The binder covered a surface of the inhibitor I9 domain of Arabidopsis thaliana subtilisin-like protease SBT3.1 where strands meet helices and their connecting loops. It was a nanobody (VHH) of 116 residues. All structures and outcomes described here were computed, and the rankings reflect predicted interfaces rather than measured affinities.

Target sequence: VYIFYLGERKHDDPNLVTQSHLEILKSVLGSEEATNKSMVYSYHHGFSGFAAKLKPAEAEKLKKHPEVIILLENRK

Starting binder sequence: QLQLVESGGGLVQAGGSMRLSCAASGSISDYTMGWHRQAPGKQRELVAAIRYEVTLYDDSVKGRFTISRDNTKNTVYLQMNSLKVEDTAVYYCARIDWYDRYETYWGQGTQVTVSS

Modelled complex:
């Protein structure tokens, strides 16, 4: 699993924060179904970030996404 | 409506072990299952999550706690080892649905108290 740190929350509503995480993930995975199966957790209190199950190539594409500040690997 | 029932909490000495269980009234197979905790005066925080075969842990519990599940029993577990006084909290089981409105269902909580 890979963890992506996105910085400060852009919304006070946790659902909007989580929706933005799913949209970022979808920009790489291409479909709603693939996106929803990939998501593991959405961090929406305090800071913004998410954990997703991805192939290494997909994680590299997401690392380059403008809103992604840091990719943290959580292997094992 | 989905129900989640935690059990296994109680009083334990520091350094000890405890295992929490969360029985769901419905399927857990395709959802993220999680354990969160809330200490007095603090916000509820993620402890561990599992989806399919992927696990995620808060750094404060990594190496000491293990999340697992049994899909045939619709049950998720948290094995807690090397307990510290700072692990004292109400522990909540959660089910998170990524397909529809990102809805989270919560259990009632089970108290874990770690004495020195």
């Amino acid at each position: 699993v890979y963890i992506f740190y996105l910085g400060e929350r852009k919304h006070d509503d946790p659902n909007l924060v989580t929706q933005s995480h799913l949209e970022i993930l979808k920009s790489v995975l291409g479909s709603e179904e693939a996106t929803n199966k990939s998501m593991v957790y959405s961090y929406h209190h305090g800071f913004s970030g998410f954990a997703a199950k991805l192939k290494p190539a997909e994680a590299e594409k997401l690392k380059k996404h403008p809103e992604v500040i840091i990719l943290l690997e959580n292997r094992k | 409506q989905l129900q989640l029932v935690e059990s296994g909490g109680g009083l334990v000495q520091a350094g000890g072990s405890m295992r929490l269980s969360c029985a769901a009234s419905g399927s857990i197979s395709d959802y993220t299952m999680g354990w969160h905790r809330q200490a007095p005066g603090k916000q509820r925080e993620l402890v561990a999550a599992i989806r399919y075969e992927v696990t995620l842990y808060d750094d404060s519990v990594k190496g000491r706690f293990t999340i697992s599940r049994d899909n045939t029993k619709n049950t998720v577990y948290l094995q807690m080892n090397s307990l510290k006084v700072e692990d004292t909290a109400v522990y909540y089981c959660a089910r998170i649905d990524w397909y529809d409105r990102y809805e989270t269902y919560w259990g009632q909580g089970t108290q874990v108290t770690v004495s020195s």

Numbering is sequential along each chain and follows no antibody scheme. The target site comprised V1, I3, V40 to Y43 and A51 in strands; T18, Q19, L22, E32 and N36 to S38 in helices; and M39, H45 and K53 in loops. Each variant was made by substitution in the baseline, the best binder up to that point, and was compared with it. The starting design was the first baseline.

## Variant 1: L56->T

L56->T replaced a CDR2 leucine that rested against target I3, Y41 and A51. Predicted binding was far weaker, and the substitution was dropped. The variant could not be placed on the target with confidence. Threonine is shorter and more polar than leucine, and probably covered this hydrophobic patch poorly.

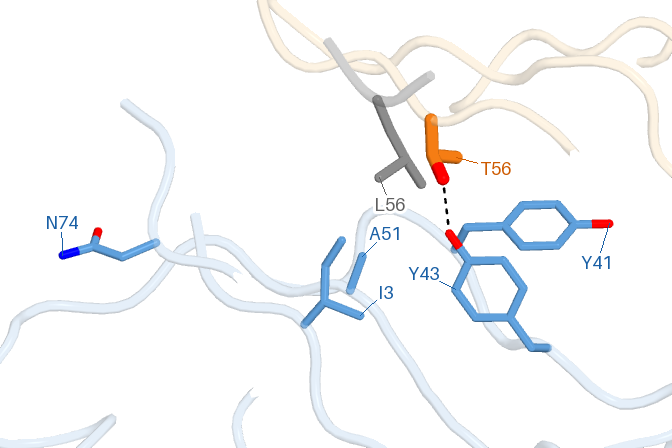
L56->T, with the old side chain in gray, the new one in orange, and target I3, Y41, Y43, A51 and N74 in blue. Dashes in these pictures mark polar contacts in a single prediction; the description keeps to bonds found in a majority of the models.

## Variant 2: T32->W

In CDR1, T32->W exchanged a threonine that was hydrogen-bonded to the backbone of target V40. This variant ranked far lower than the baseline. No reliable pose emerged, but tryptophan lacks the hydroxyl and may have been too large to sit so near the target's main chain.

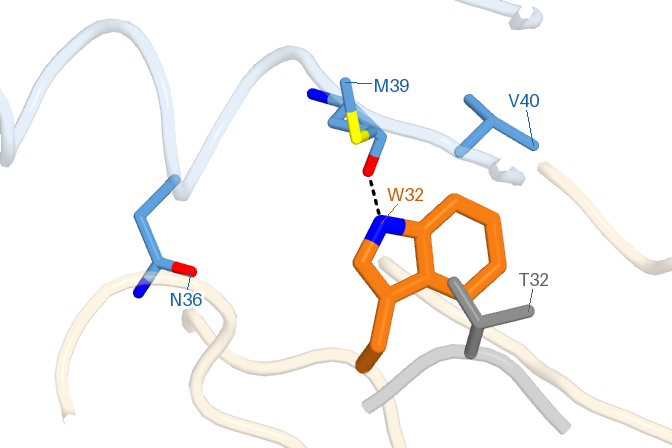
T32->W beside target N36, M39 and V40.

## Variant 3: L56->N

L56->N put an amide in place of the leucine contacting target I3, Y41 and A51. The modelled interface deteriorated sharply, leaving no dependable binding geometry. Asparagine is close to leucine in size, which suggested that the position needed nonpolar character as well as volume.

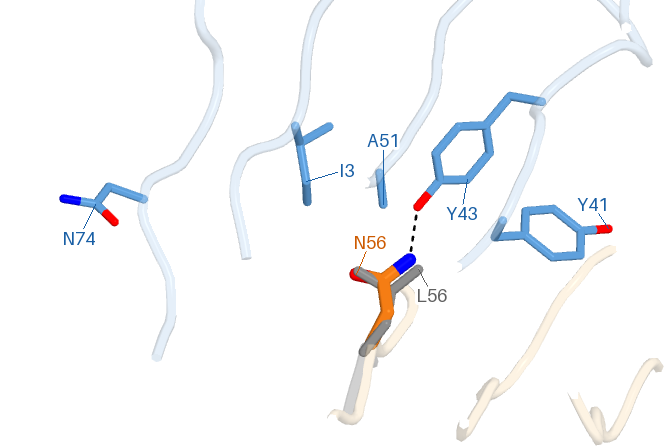
L56->N with target I3, Y41, Y43, A51 and N74.

## Variant 4: R51->Y

R51->Y altered a CDR2 arginine that hydrogen-bonded to the backbone of target N36 and M39 and lay against target K37. The variant was expected to be a much weaker binder, and its placement was uncertain. Arginine can reach backbone carbonyls with several donor groups, an arrangement that a rigid tyrosine was unlikely to reproduce.

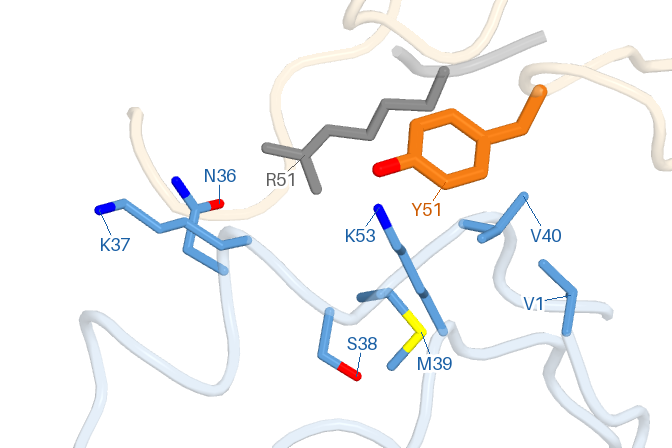
R51->Y near target residues including N36, K37, S38 and M39.

## Variant 5: L56->W

L56->W introduced a large aromatic ring where leucine met target I3, Y41 and A51. The substitution was predicted to diminish binding greatly, and no convincing complex was obtained. Hydrophobicity alone therefore seemed insufficient, perhaps because the indole exceeded the available space.

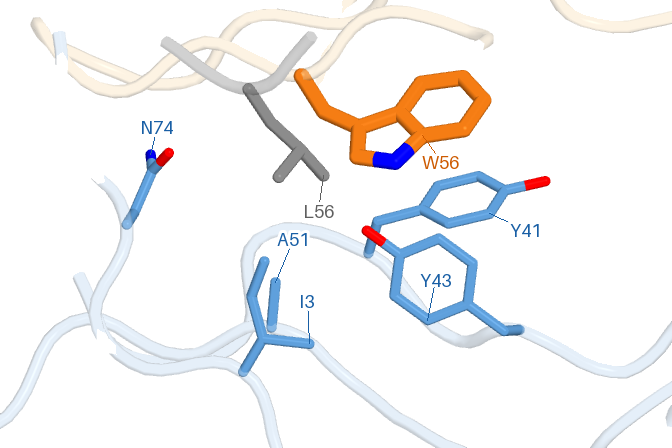
L56->W alongside target I3, Y41, Y43, A51 and N74.

## Variant 6: W98->S

W98->S changed the CDR3 tryptophan that lay across target T18, M39, V40, Y41 and S42. Predicted binding was much weaker, with no trustworthy pose. A small polar serine presumably could not replace a ring system that spanned helix and strand.

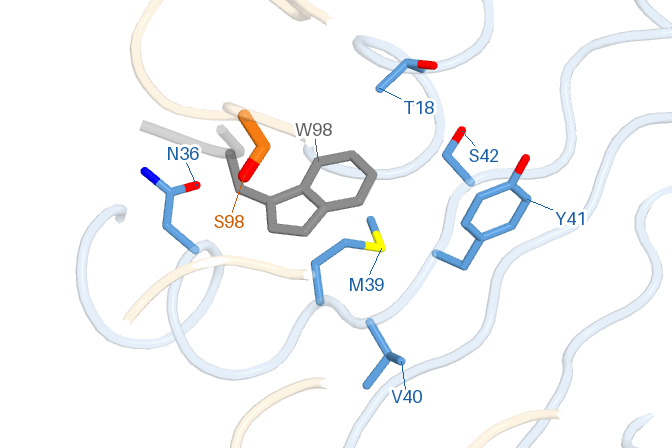
W98->S laid onto the earlier design's pose, with target T18, N36 and M39 to S42.

## Variant 7: Y52->H/Y57->A

Y52->H/Y57->A replaced two CDR2 tyrosines, of which Y52 grazed target K37 and Y57 had no persistent target contact. The variant ranked lower, so the starting design remained the baseline. Neither new residue engaged the target steadily. The contacts did little to explain the decline, which could not be assigned to either substitution.

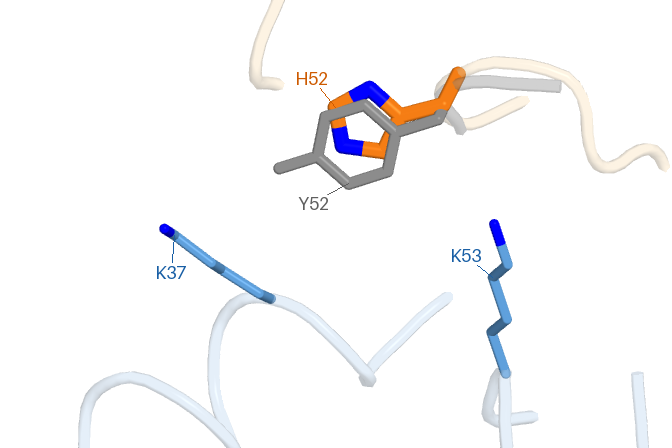
Y52->H with target K37 and K53.

## Variant 8: L56->M

L56->M placed a flexible nonpolar chain where leucine touched target I3, Y41 and A51. The variant ranked far lower and gave no well-defined complex. Together with the threonine, asparagine and tryptophan results, this suggested that leucine's branched shape mattered alongside its size and hydrophobicity.

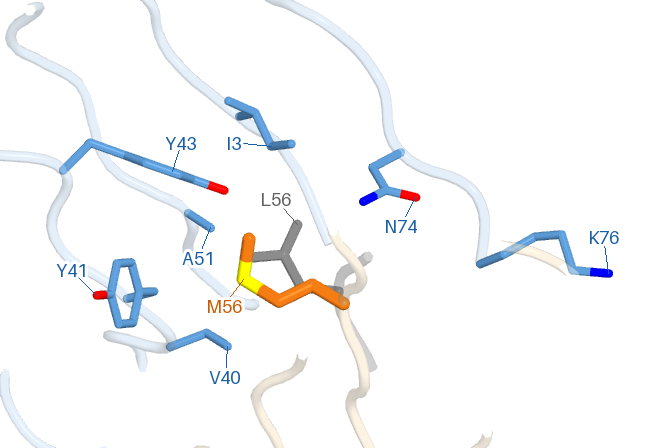
L56->M among target residues including I3, V40, Y41, Y43 and A51.

## Variant 9: Y99->K/Y102->Q

Y99->K/Y102->Q replaced two CDR3 tyrosines, with Y99 resting on target N36 and Y102 on target T18, Q19 and L22. Predicted binding was stronger, and the variant became the baseline.

Binder K99 only brushed target L22 and N36, while Q102 lay against target T18 and hydrogen-bonded to it. Elsewhere, hydrogen bonds appeared between binder Y52 and the backbone of target K37, and between the backbone of binder T55 and target R75. Binder L46 lost contact with target Y43, as did binder L56 with target I3, and binder D100 came near the like-charged target E32. Removing bulky rings may have let the nanobody settle differently, but neither substitution could be credited alone.

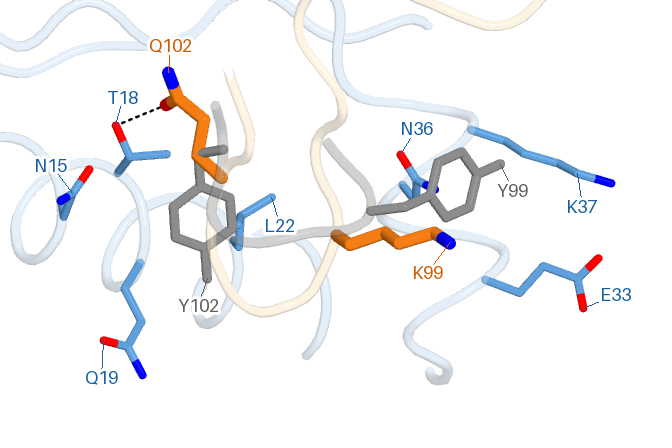
Y99->K/Y102->Q with target residues including T18, Q19, L22 and N36.

## Variant 10: Y52->A

Y52->A shortened the tyrosine that now lay on target K37 and hydrogen-bonded to its backbone. The modelled interface deteriorated, and tyrosine was retained. Alanine made no lasting target contact, so the loss of both the ring's packing and the hydrogen bond was the likely cause.

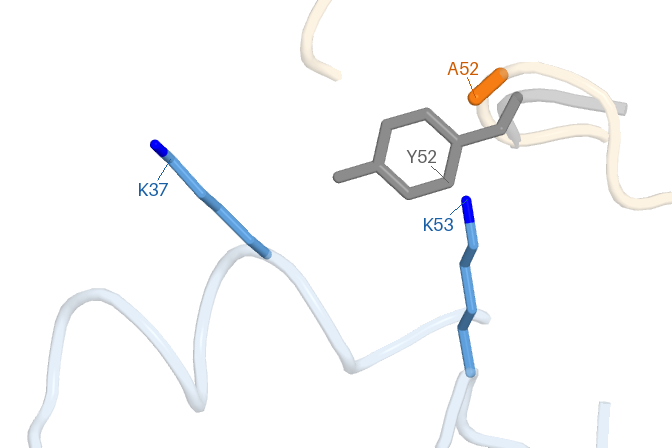
Y52->A beside target K37 and K53.

## Variant 11: W98->V

W98->V replaced a tryptophan that, in this baseline, contacted target T18, N36 and M39 to S42, with its backbone hydrogen-bonded to N36. The variant was expected to be a weaker binder and was set aside.

Valine reached only target M39. Binder R51 and V54 lost contact with target V40, and binder Y52 lost its hydrogen bond. Binder L56, K99 and R101 gained contacts with target I3, N36 and N15, respectively, apparently without compensating. As with serine, a smaller side chain seemed unable to cover the surface under the indole.

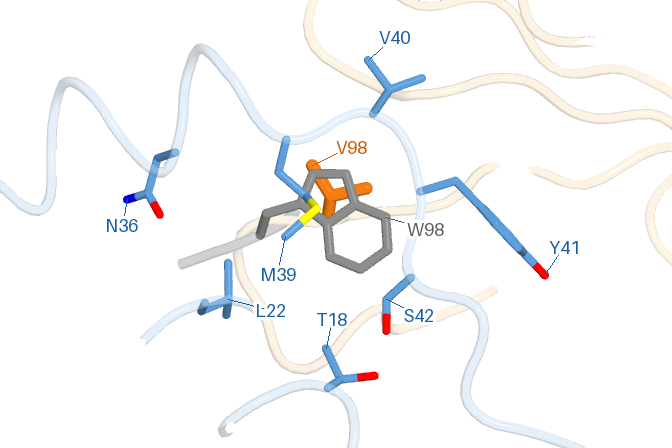
W98->V with target T18, L22, N36 and M39 to S42.

## Variant 12: K99->I/D100->N

K99->I/D100->N removed two CDR3 charges: a lysine skimming target L22 and N36, and an aspartate near target E32. The pair was predicted to diminish binding and was not kept.

Binder I99 packed against target L22 and N36, N100 had no stable contact, and binder L56 regained target I3. However, binder Y52, T55 and Q102 lost their hydrogen bonds to the target. Those losses may have outweighed the added packing and the relief of charge repulsion, although the substitutions were not tested separately.

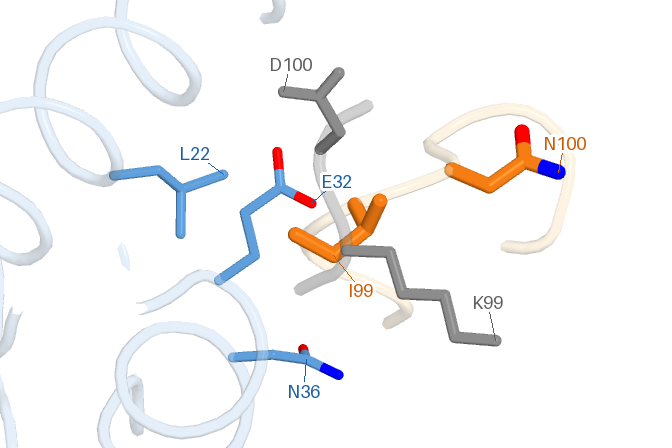
K99->I/D100->N near target L22, E32 and N36.

## Variant 13: T32->F

T32->F substituted a phenyl ring for the threonine bonded to the backbone of target V40. Predicted binding was far weaker, and the binder's position could not be established. Like tryptophan, phenylalanine added bulk and removed the hydroxyl, either of which could have disrupted this close approach.

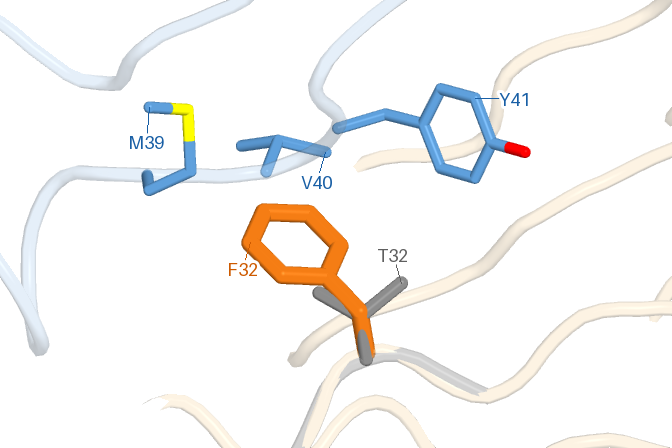
T32->F superimposed on the earlier design's pose, with target M39, V40 and Y41.

## Variant 14: T32->L/Y52->N

T32->L/Y52->N changed residues that hydrogen-bonded to the target backbone, T32 at target V40 and Y52 at target K37, where its ring also rested. The modelled interface deteriorated greatly, with no credible pose remaining. Both backbone interactions may have been lost, but the share of each substitution was unresolved.

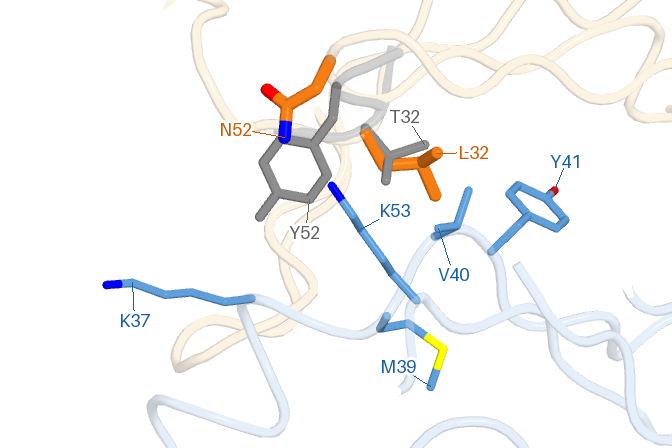
T32->L/Y52->N laid onto the earlier design's pose, with target K37, M39, V40, Y41 and K53.

## Variant 15: T32->N/W98->V

T32->N/W98->V altered the threonine bonded to target V40 and the tryptophan covering target T18, N36 and M39 to S42. This variant ranked far lower and could not be positioned reliably. W98->V alone had cost less on the same baseline, so T32->N probably added to the decline. In this combination, even a polar side chain seemed unable to stand in for threonine.

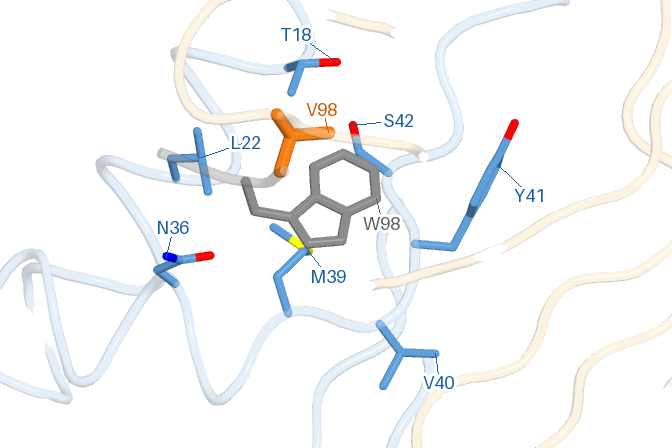
W98->V in the variant overlaid on the earlier design's pose, with target T18, L22, N36 and M39 to S42.

## Variant 16: V54->I

V54->I lengthened a CDR2 side chain that touched target V1 and V40. The substitution was predicted to boost binding and was carried into the baseline. Isoleucine kept those contacts and also reached target K53. Its extra carbon probably filled space beside the lysine while preserving valine's branched, nonpolar character.

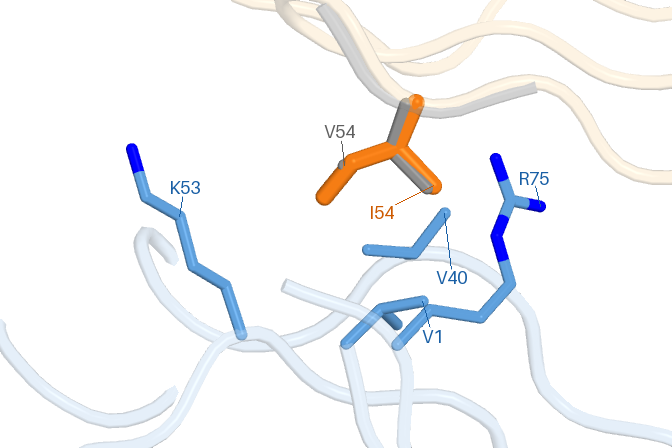
V54->I with target V1, V40, K53 and R75.

## Variant 17: A49->Y/I96->L

A49->Y/I96->L changed two neighbours of target Y41, which A49 in CDR2 touched lightly and I96 in CDR3 packed against. The variant was expected to be a far weaker binder and was dropped. Without a reliable pose, the cause remained uncertain. The added ring may have crowded target Y41, or leucine's different branching may have fitted it less well.

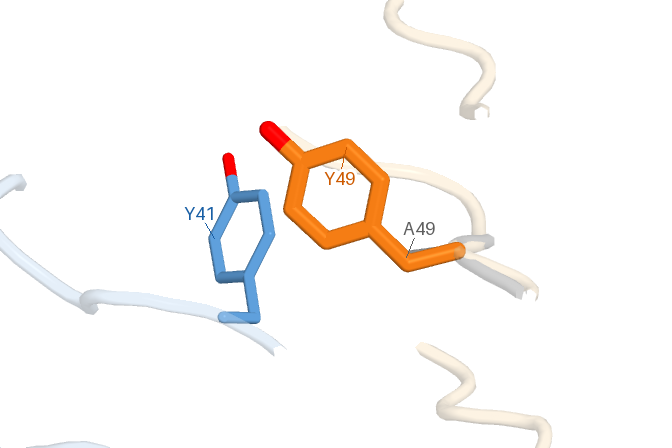
A49->Y superimposed on the earlier design's pose, beside target Y41.

## Variant 18: Q102->V

Q102->V replaced the glutamine that lay against target T18 and hydrogen-bonded to it. The modelled interface improved, and the variant became the baseline. Valine made only glancing contact with target T18 and L22, but binder R51 gained a further hydrogen bond to target N36, and binder D100 packed against target E32. Valine's own contacts did not explain the gain; a compact side chain may have allowed a closer fit elsewhere.

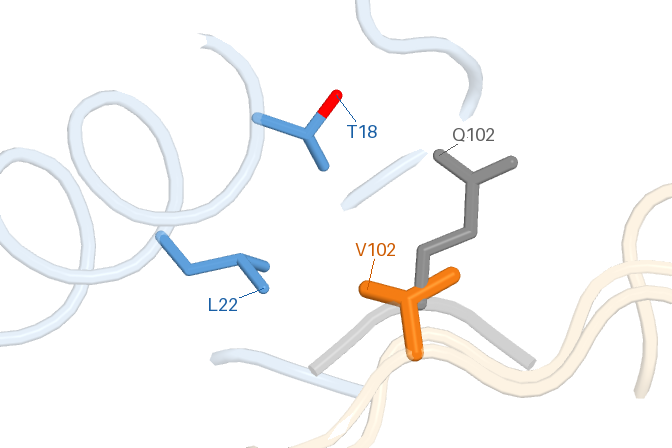
Q102->V with target T18 and L22.

## The resulting design and the target's preferences

Variant 18 was the best design overall. It carried V54->I/Y99->K/Y102->V relative to the start, ranked far higher than that design, and had a confidently predicted interface.

Final binder sequence: QLQLVESGGGLVQAGGSMRLSCAASGSISDYTMGWHRQAPGKQRELVAAIRYEITLYDDSVKGRFTISRDNTKNTVYLQMNSLKVEDTAVYYCARIDWKDRVETYWGQGTQVTVSS

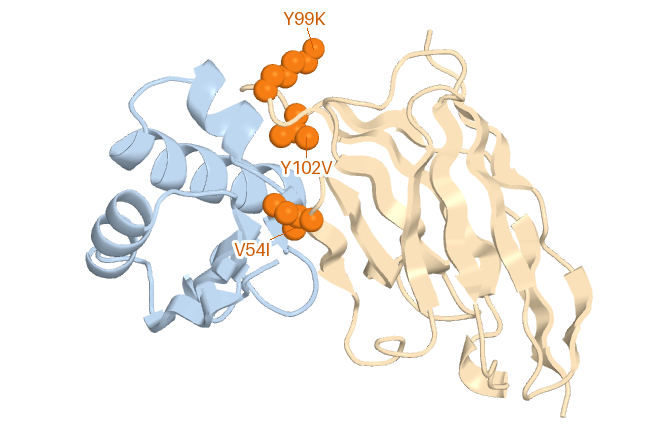
The whole final complex, with the target in pale blue, the binder in pale orange and the side chains that differ from the start as orange spheres.

The modelled interface centred on target N36 to S42. Binder T32, R51 and Y52 hydrogen-bonded to the backbone of this segment, and binder D97 bonded to target N36. Binder H36, L46, I96 and W98 surrounded target Y41, with H36 also forming a hydrogen bond. At the margins, binder Q43 and E45 hydrogen-bonded to target H45, and binder E53 formed a salt bridge with target K53, although no variant probed these peripheral contacts.

The predictions favored a binder that paired hydrogen bonds to the target backbone with closely fitted nonpolar packing. In the binder, that meant a small hydroxyl-bearing threonine at 32, arginine at 51 and tyrosine at 52, together with isoleucine at 54, leucine at 56 and a broad tryptophan ring at 98. Facing the target helices, they favored lysine at 99, adopted only as part of a pair, and a compact valine at 102. They argued against bulky residues at 32, small ones at 98 and even a conservative replacement at 56, as well as the paired changes that neutralized 99 and 100 or reshaped the packing around target Y41.